On one helix of our target, a Fic/DOC family protein from Lactobacillus acidophilus, sits a lysine with two things to offer: a charged tip for hydrogen bonds and a long hydrocarbon stem to lean against. Let's see how a helical minibinder of 67 residues meets that lysine and the surface around it. Every structure here is computed, and so is every effect on binding; nothing has been measured.

Here is the target: MSDWIQETLYDNGTLINKLEIRDAQKLAEKEFEITAQRQLFLLKQRIVVKDISVFAKINEFLFMPLYDWAGKYRHGNFYKGNTTFLDCDRFNYAEEDINHVLALQRKENKLLAEDYAQLMDLLNYMHPFREGNGRSIRLFLQCYAANHGQCIIYPLTNDSLIQALTNADISKIAKLIQVENAV

And here is the starting binder: MIDKLAKAMLKAIESGNPESISEVFELVKSKDIKEILEALEKVKKQLKPENINAFYVFENVLLEAKK

In silico complex, binder last:
Amino acid sequence: MSDWIQETLYDNGTLINKLEIRDAQKLAEKEFEITAQRQLFLLKQRIVVKDISVFAKINEFLFMPLYDWAGKYRHGNFYKGNTTFLDCDRFNYAEEDINHVLALQRKENKLLAEDYAQLMDLLNYMHPFREGNGRSIRLFLQCYAANHGQCIIYPLTNDSLIQALTNADISKIAKLIQVENAV
Amino acid sequence: MIDKLAKAMLKAIESGNPESISEVFELVKSKDIKEILEALEKVKKQLKPENINAFYVFENVLLEAKK
């Protein structure tokens, strides 16, 4: 376990948090409830996904009641076999690529499942936050879909989607998510 | 016919109220995934179109919580 990861943990492996909860199960229960409230709040604000900066703002909003790292890009890499994620020194390149995709897609009235799958692949590879990358990605894309009058239906179980993301299989990701009109 | 869980879910999705969301989390502690999905299906039949994005986000949240 890398030093930057260890600095976020109590001695027992539970995430250091603003509520000073030392029991991992109790923390997980509180975290899910708080982030559920904040996800629903964000969706009702009708936020506009103008560029990649919204991604960090989403993670910050969801997790700031609990963690000092909320919304901050990591300054180290995921060391323990997590080398498939972007090198922390290359976040600027990922941001440029994602902003380019977003700028092109903004010209479209409606997007395809493959369009969302492409973004999901890019965001998943970027993986910039200590935790909550999955939830932040899904909410980012749901807000973005709402901007296009659409909604995304994610699969009920994540196993196949996680495997497709690990393999960077955009075609499979696109087949696993569904896009419907939100009106 | 909407049961107690489905009614609580609908209220939470429509309001975004922290107390309503907490009620759903308490109710689902004693439910398995099948029961949660059945309640969500009843909610979907009663759902106003403006809440469809919130519905799917809440569905994912509840399923994540049960893992």

Our lysine is the target's Lys44, hydrogen bonded to the binder's Asn51 and to the backbone of its Ile13 and Glu14. The binder's second helix lies along the target helix running from Phe32 to Lys44. Its fourth helix touches that same stretch and reaches across to the target's Gln142, a strand from Gln150 to Ile153, and the loop beyond. Every swap is in the binder, and each variant is compared with the parent, the best design up to that point.

We begin in the fourth helix. Should N53A be made, recognition of the target is predicted to deteriorate. The binder's Asn53 hydrogen bonds to the target's Gln142 and the backbone of Gln150, and rests against Ala146 and Cys151. Alanine keeps only a nonpolar contact with Gln142, so the lost amide is the likely cost. We keep the parent.

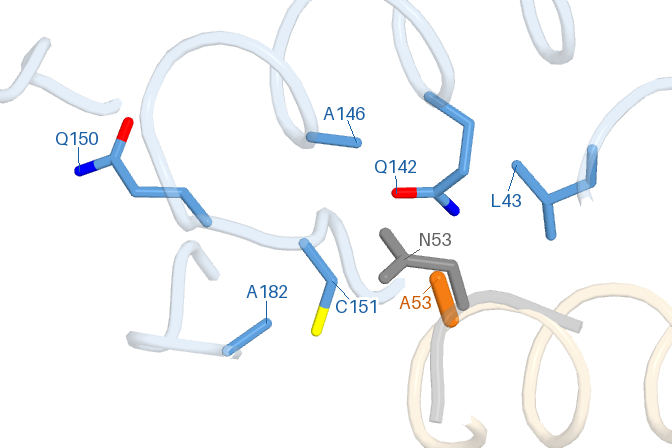
N53A beside the target's Gln142, Ala146, Gln150 and Cys151, with the old side chain gray, the new one orange and target residues blue. Only one of the repeated predictions is pictured each time, with dashes for its possible hydrogen bonds; some don't hold up in repeat predictions, and the text doesn't count them.

At the same position, N53S also weakens predicted binding. Serine can hydrogen bond, but here it only grazes the target's Gln142, Gln150 and their neighbors. Being polar is apparently not enough without asparagine's reach, and Asn53 stays.

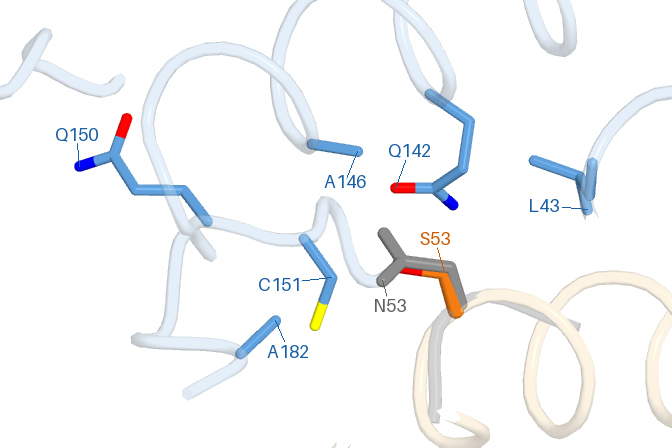
N53S with the target's Gln142, Ala146, Gln150 and Cys151.

Now move two turns along that helix. Modeling suggests that, upon V61Q, the binder gains affinity for the target. Valine simply sits against the target's Ala36. Glutamine preserves that contact and adds a hydrogen bond to the Ala36 backbone, while the binder's second helix picks up hydrogen bonds to the target's Gln37. A longer side chain with a polar tip seems to make fuller use of this spot. This variant becomes the parent.

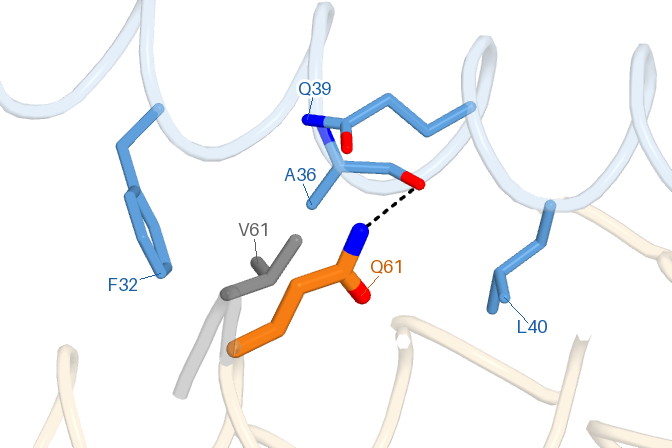
V61Q with the target's Phe32, Ala36, Gln39 and Leu40.

P49K, at the start of the fourth helix, is predicted to be binding-neutral. Proline and lysine alike only brush the target's Ala182, so the new charge finds no partner. The parent stands.

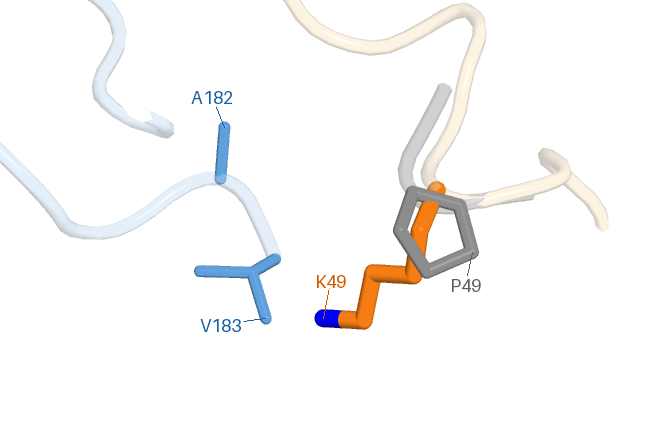
P49K near the target's Ala182 and Val183.

Next, the loop between the binder's first two helices. The G16S variant is computed to bind about as well as the parent. Glycine hardly reaches the target, whereas serine nestles against its Leu40, Phe41 and Lys44 and makes a backbone hydrogen bond to Gln37. But the binder's Pro18 and Ser22 give up their own bonds to Gln37, so gains and losses may cancel. Serine is not carried forward.

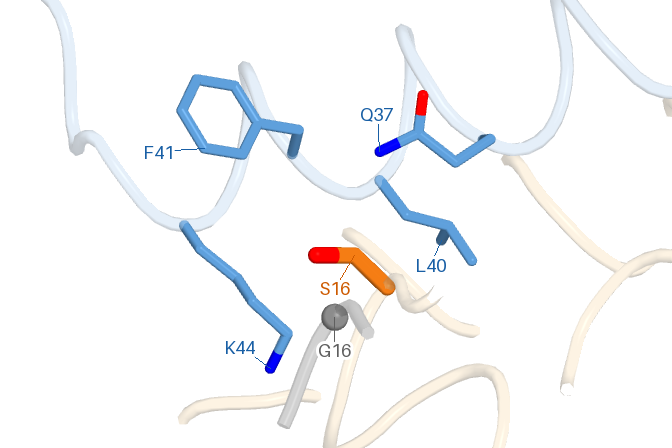
G16S among the target's Gln37, Leu40, Phe41 and Lys44.

Back on the fourth helix, E59R makes predicted binding stronger. Glutamate lies against the target's Leu156. Arginine does too, and also hydrogen bonds to the backbone of Tyr154. Its long stem and donor-rich tip plausibly suit a loop that presents a leucine beside exposed backbone. The parent now carries Arg59 along with Gln61.

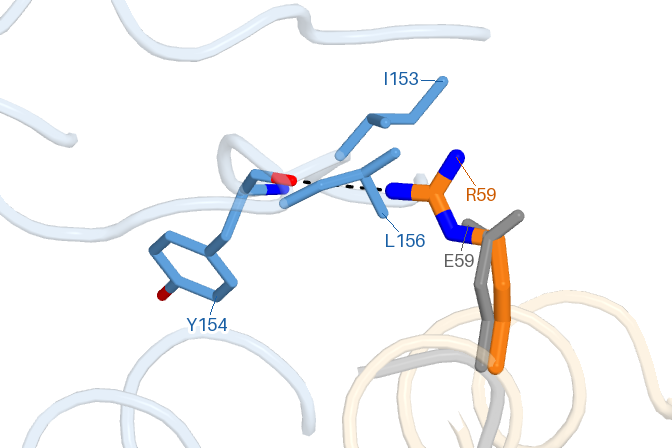
E59R with the target's Ile153, Tyr154 and Leu156.

Should A54W be made, recognition of the target is expected to deteriorate sharply. The binder's Ala54 sits against the target's Leu43, and tryptophan touches both Leu43 and Leu40. That sounds attractive, but look at the binder's second helix: Ile21 loses the target's Leu40, Phe25 loses Ala36, and Ser22 loses its bond to Gln37. The large ring probably crowds its neighbors out of place. We leave it behind.

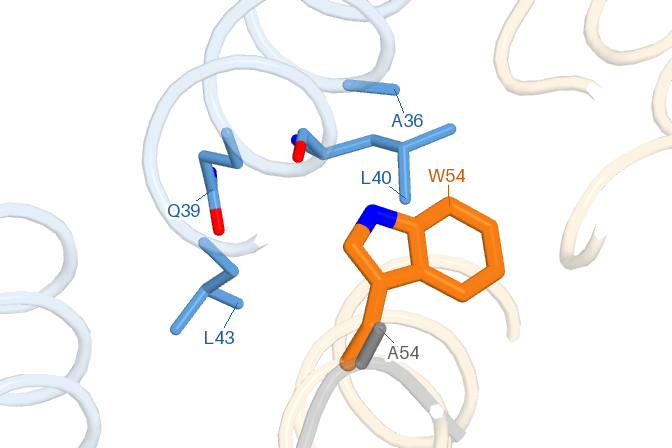
A54W with the target's Ala36, Gln39, Leu40 and Leu43.

A smaller replacement there, A54T, leaves predicted binding about as it is. Threonine trades the target's Leu43 for Leu40, which the binder's Gln61 now touches as well. There appears to be room for a modest side chain, with no clear reward, so the parent keeps alanine.

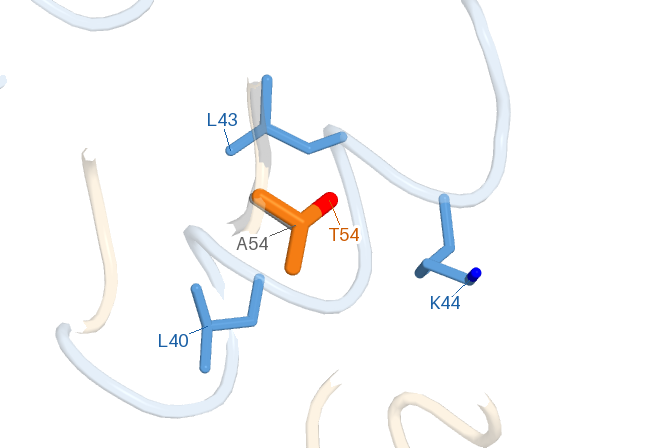
A54T beside the target's Leu40, Leu43 and Lys44.

Upon N60Y, the modeled binder loses affinity. Its Asn60 only skims the target's loop from Tyr154 to Leu156, while tyrosine lies against Arg138, Tyr154, Pro155 and Asn158. Meanwhile the binder's Gln61 loses its bond to the target's Ala36, and Val57 shifts from Leu40 to Gln39. The ring may win its contacts by unseating the fourth helix. The parent is unchanged.

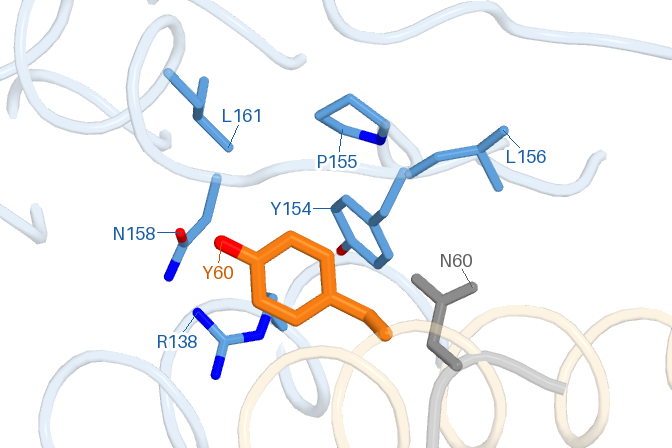
N60Y with the target's Arg138, Tyr154, Pro155 and Asn158.

The combination I21Q/N51D/R59I is a predicted loss for binding. In the binder's second helix, Gln21 keeps isoleucine's contacts with the target's Gln37 and Leu40. In the fourth, Asp51 turns the hydrogen bond to the target's Lys44 into a salt bridge, while Ile59 gives up the Tyr154 bond and scarcely reaches Leu156. Losing the arginine is a reasonable suspect, but so is placing a polar group against Leu40, and we can't separate them. None is kept.

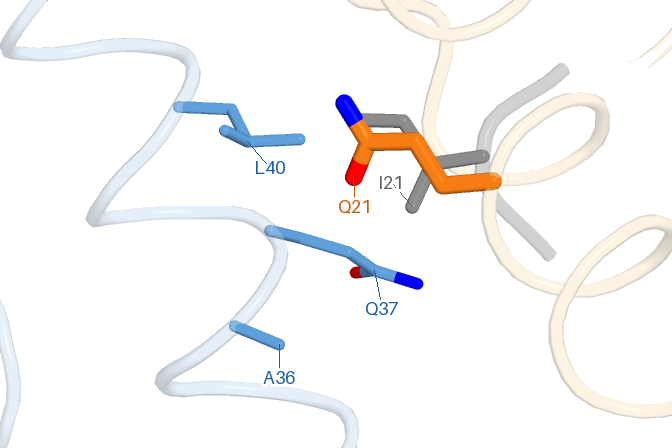
The I21Q swap with the target's Ala36, Gln37 and Leu40.

Near the end of the fourth helix, the E64L variant is predicted to be a worse binder than the parent. You might expect leucine to suit the target's Phe32, yet it makes only glancing contact with the ring that glutamate lies against. Reach may matter more here than hydrophobicity. Glu64 stays.

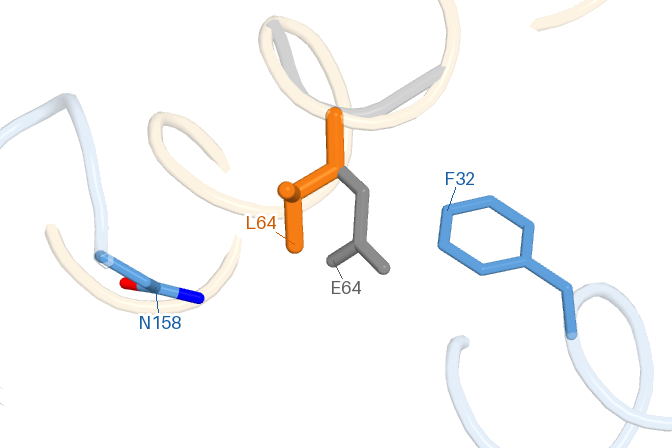
E64L near the target's Phe32 and Asn158.

N60W makes computed binding much weaker. Where asparagine skims the surface, tryptophan meets the target's Arg135 and Arg138 and hydrogen bonds to Asn158. As with tyrosine, the binder's Gln61 loses its bond to Ala36, this time turning to Gln39, and Glu64 also comes away from Phe32. Both aromatics seem to disturb how this helix sits, so we stay with Asn60.

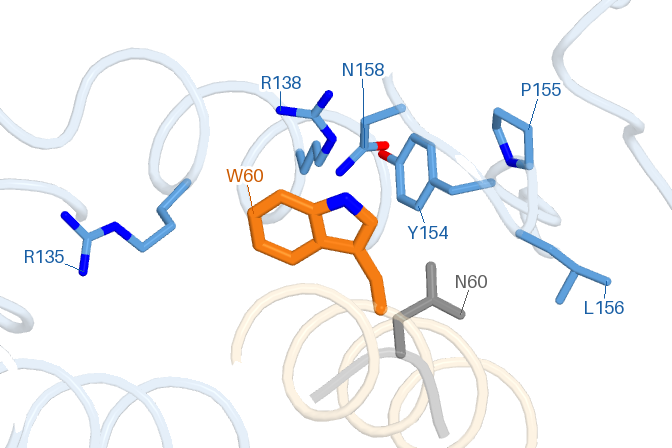
N60W with the target's Arg135, Arg138, Pro155 and Asn158.

Should Y56D/R59W/Q61L be made, predicted recognition deteriorates severely. In the parent, Tyr56 covers the target's Cys151 and Ile153, while Arg59 and Gln61 bond to target backbone. The swaps put a small charged group in place of the ring and remove both polar tips. The variant has no reliable modeled placement on the target, so we can neither describe new contacts nor blame one swap. It is dropped.

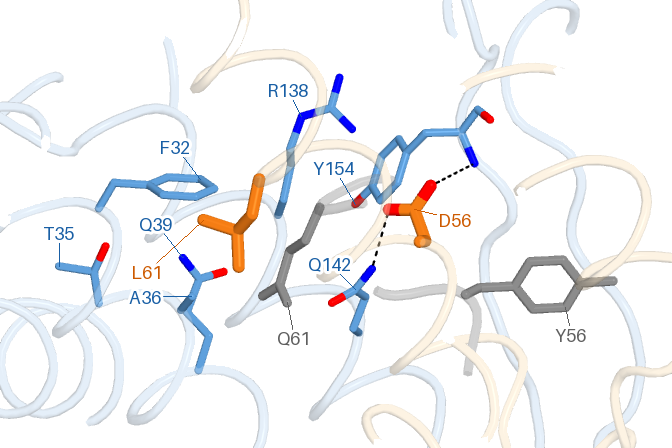
The Y56D and Q61L swaps, with target residues including Phe32, Ala36, Gln142 and Tyr154.

G16T/P18M/S22L, in the binder's first loop and second helix, strengthens predicted binding. Thr16 settles against the target's Leu40, Phe41 and Lys44, with a backbone hydrogen bond to Gln37, where glycine has no steady contact. Met18 lies along Glu33 and Gln37, while proline only brushes the latter. Leu22 exchanges serine's bond to Gln37 for contact with Glu33. Elsewhere, the binder's Asn60 gains a bond to the target's Pro155 backbone, and Asn51 now leans on Lys44 without bonding to it. Fuller coverage of the target helix may explain the gain, though no single swap can claim it; remember that serine at position 16 makes similar contacts for no benefit. All three enter the parent.

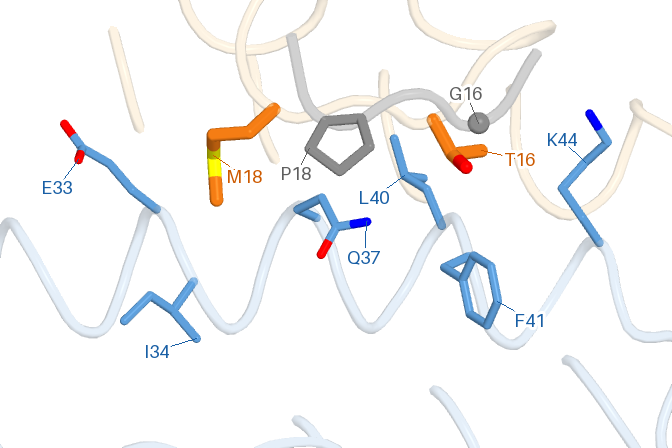
The G16T and P18M swaps with the target's Glu33, Gln37, Leu40, Phe41 and Lys44.

Modeling suggests that, upon M18L/N53A/L63M, the binder roughly retains its affinity. Leu18 keeps the target's Gln37 but loses Glu33, and Met63 touches Leu156 just as leucine does. Ala53 again forfeits the bonds to Gln142 and Gln150, while the binder's Asn51 regains its bond to the target's Lys44. Why is N53A tolerated now? The accompanying swaps or the improved parent may compensate, but the contacts don't settle it. We keep the parent.

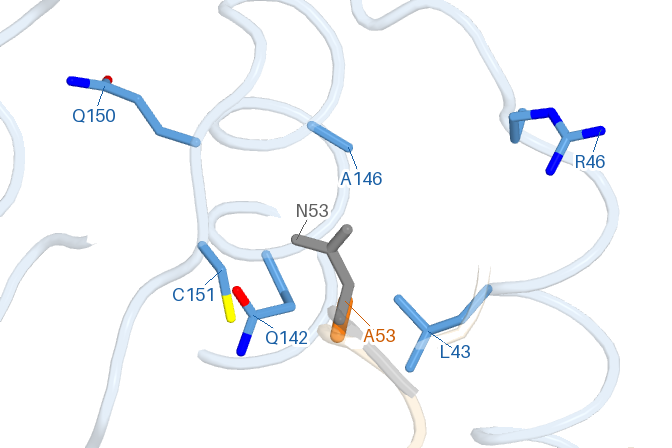
The N53A swap with the target's Gln142, Ala146, Gln150 and Cys151.

A54P is expected to be binding-neutral. Proline retains alanine's contact with the target's Leu43 and adds Lys44, as nearby contacts come and go. It often disrupts helices, yet seems to be accommodated here, and like threonine it is compact. Alanine remains.

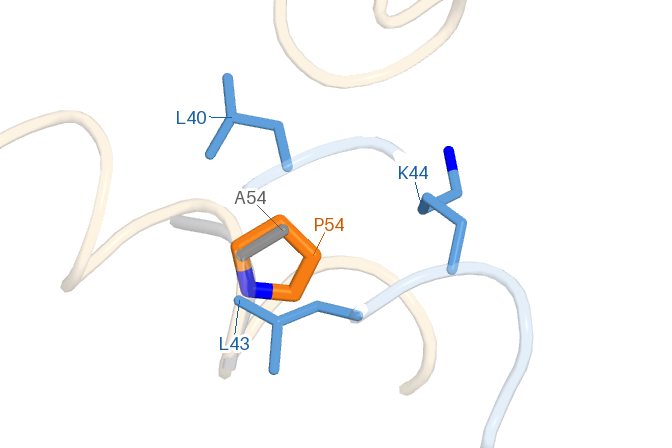
A54P with the target's Leu40, Leu43 and Lys44.

In the first helix, the E14D variant is predicted to match the parent. Both residues bond to the target's Lys44 through their backbone, which presumably explains why shortening the side chain matters so little. Glu14 is retained.

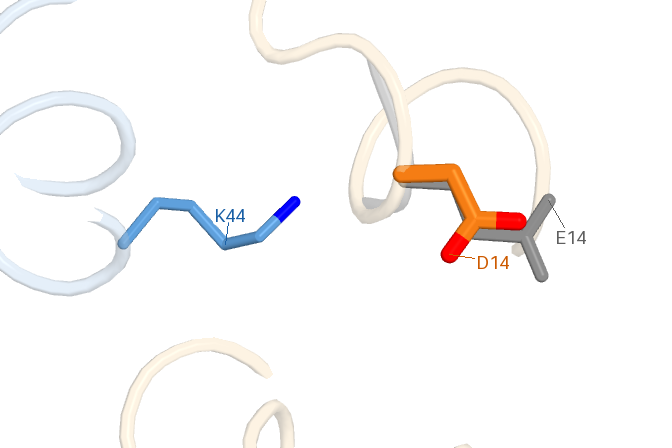
E14D beside the target's Lys44.

So the best design overall is the starting binder with G16T/P18M/S22L/E59R/V61Q. It is predicted to bind far better than the start, with a confidently modeled interface.

Here is its sequence: MIDKLAKAMLKAIESTNMESILEVFELVKSKDIKEILEALEKVKKQLKPENINAFYVFRNQLLEAKK

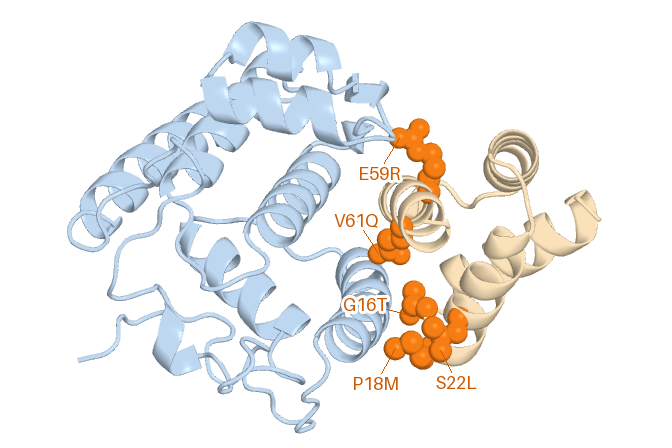
The final complex, with the target pale blue, the binder pale orange and side chains that differ from the start shown as orange spheres.

What does this target want, then? The predictions favor a fourth helix whose polar side chains reach target backbone: Arg59 to Tyr154, Gln61 to Ala36, and Asn53 to Gln150 as well as the side chain of Gln142, although that asparagine is dispensable in one combination. Around them, the binder's Ile21, Phe25, Tyr56, Val57 and Phe58 supply hydrophobic contact, though none is tested alone. The predictions also favor Thr16, Met18 and Leu22 as a set, covering the target helix from Glu33 to Lys44, and glutamate over leucine at binder position 64, beside the target's Phe32.

Binder positions 14 and 49 tolerate the swaps tried. Position 54 is best kept compact, and position 60 free of large aromatics. In these models, bulky rings at those spots make new contacts while breaking established ones, so judge each swap by what happens across the whole interface.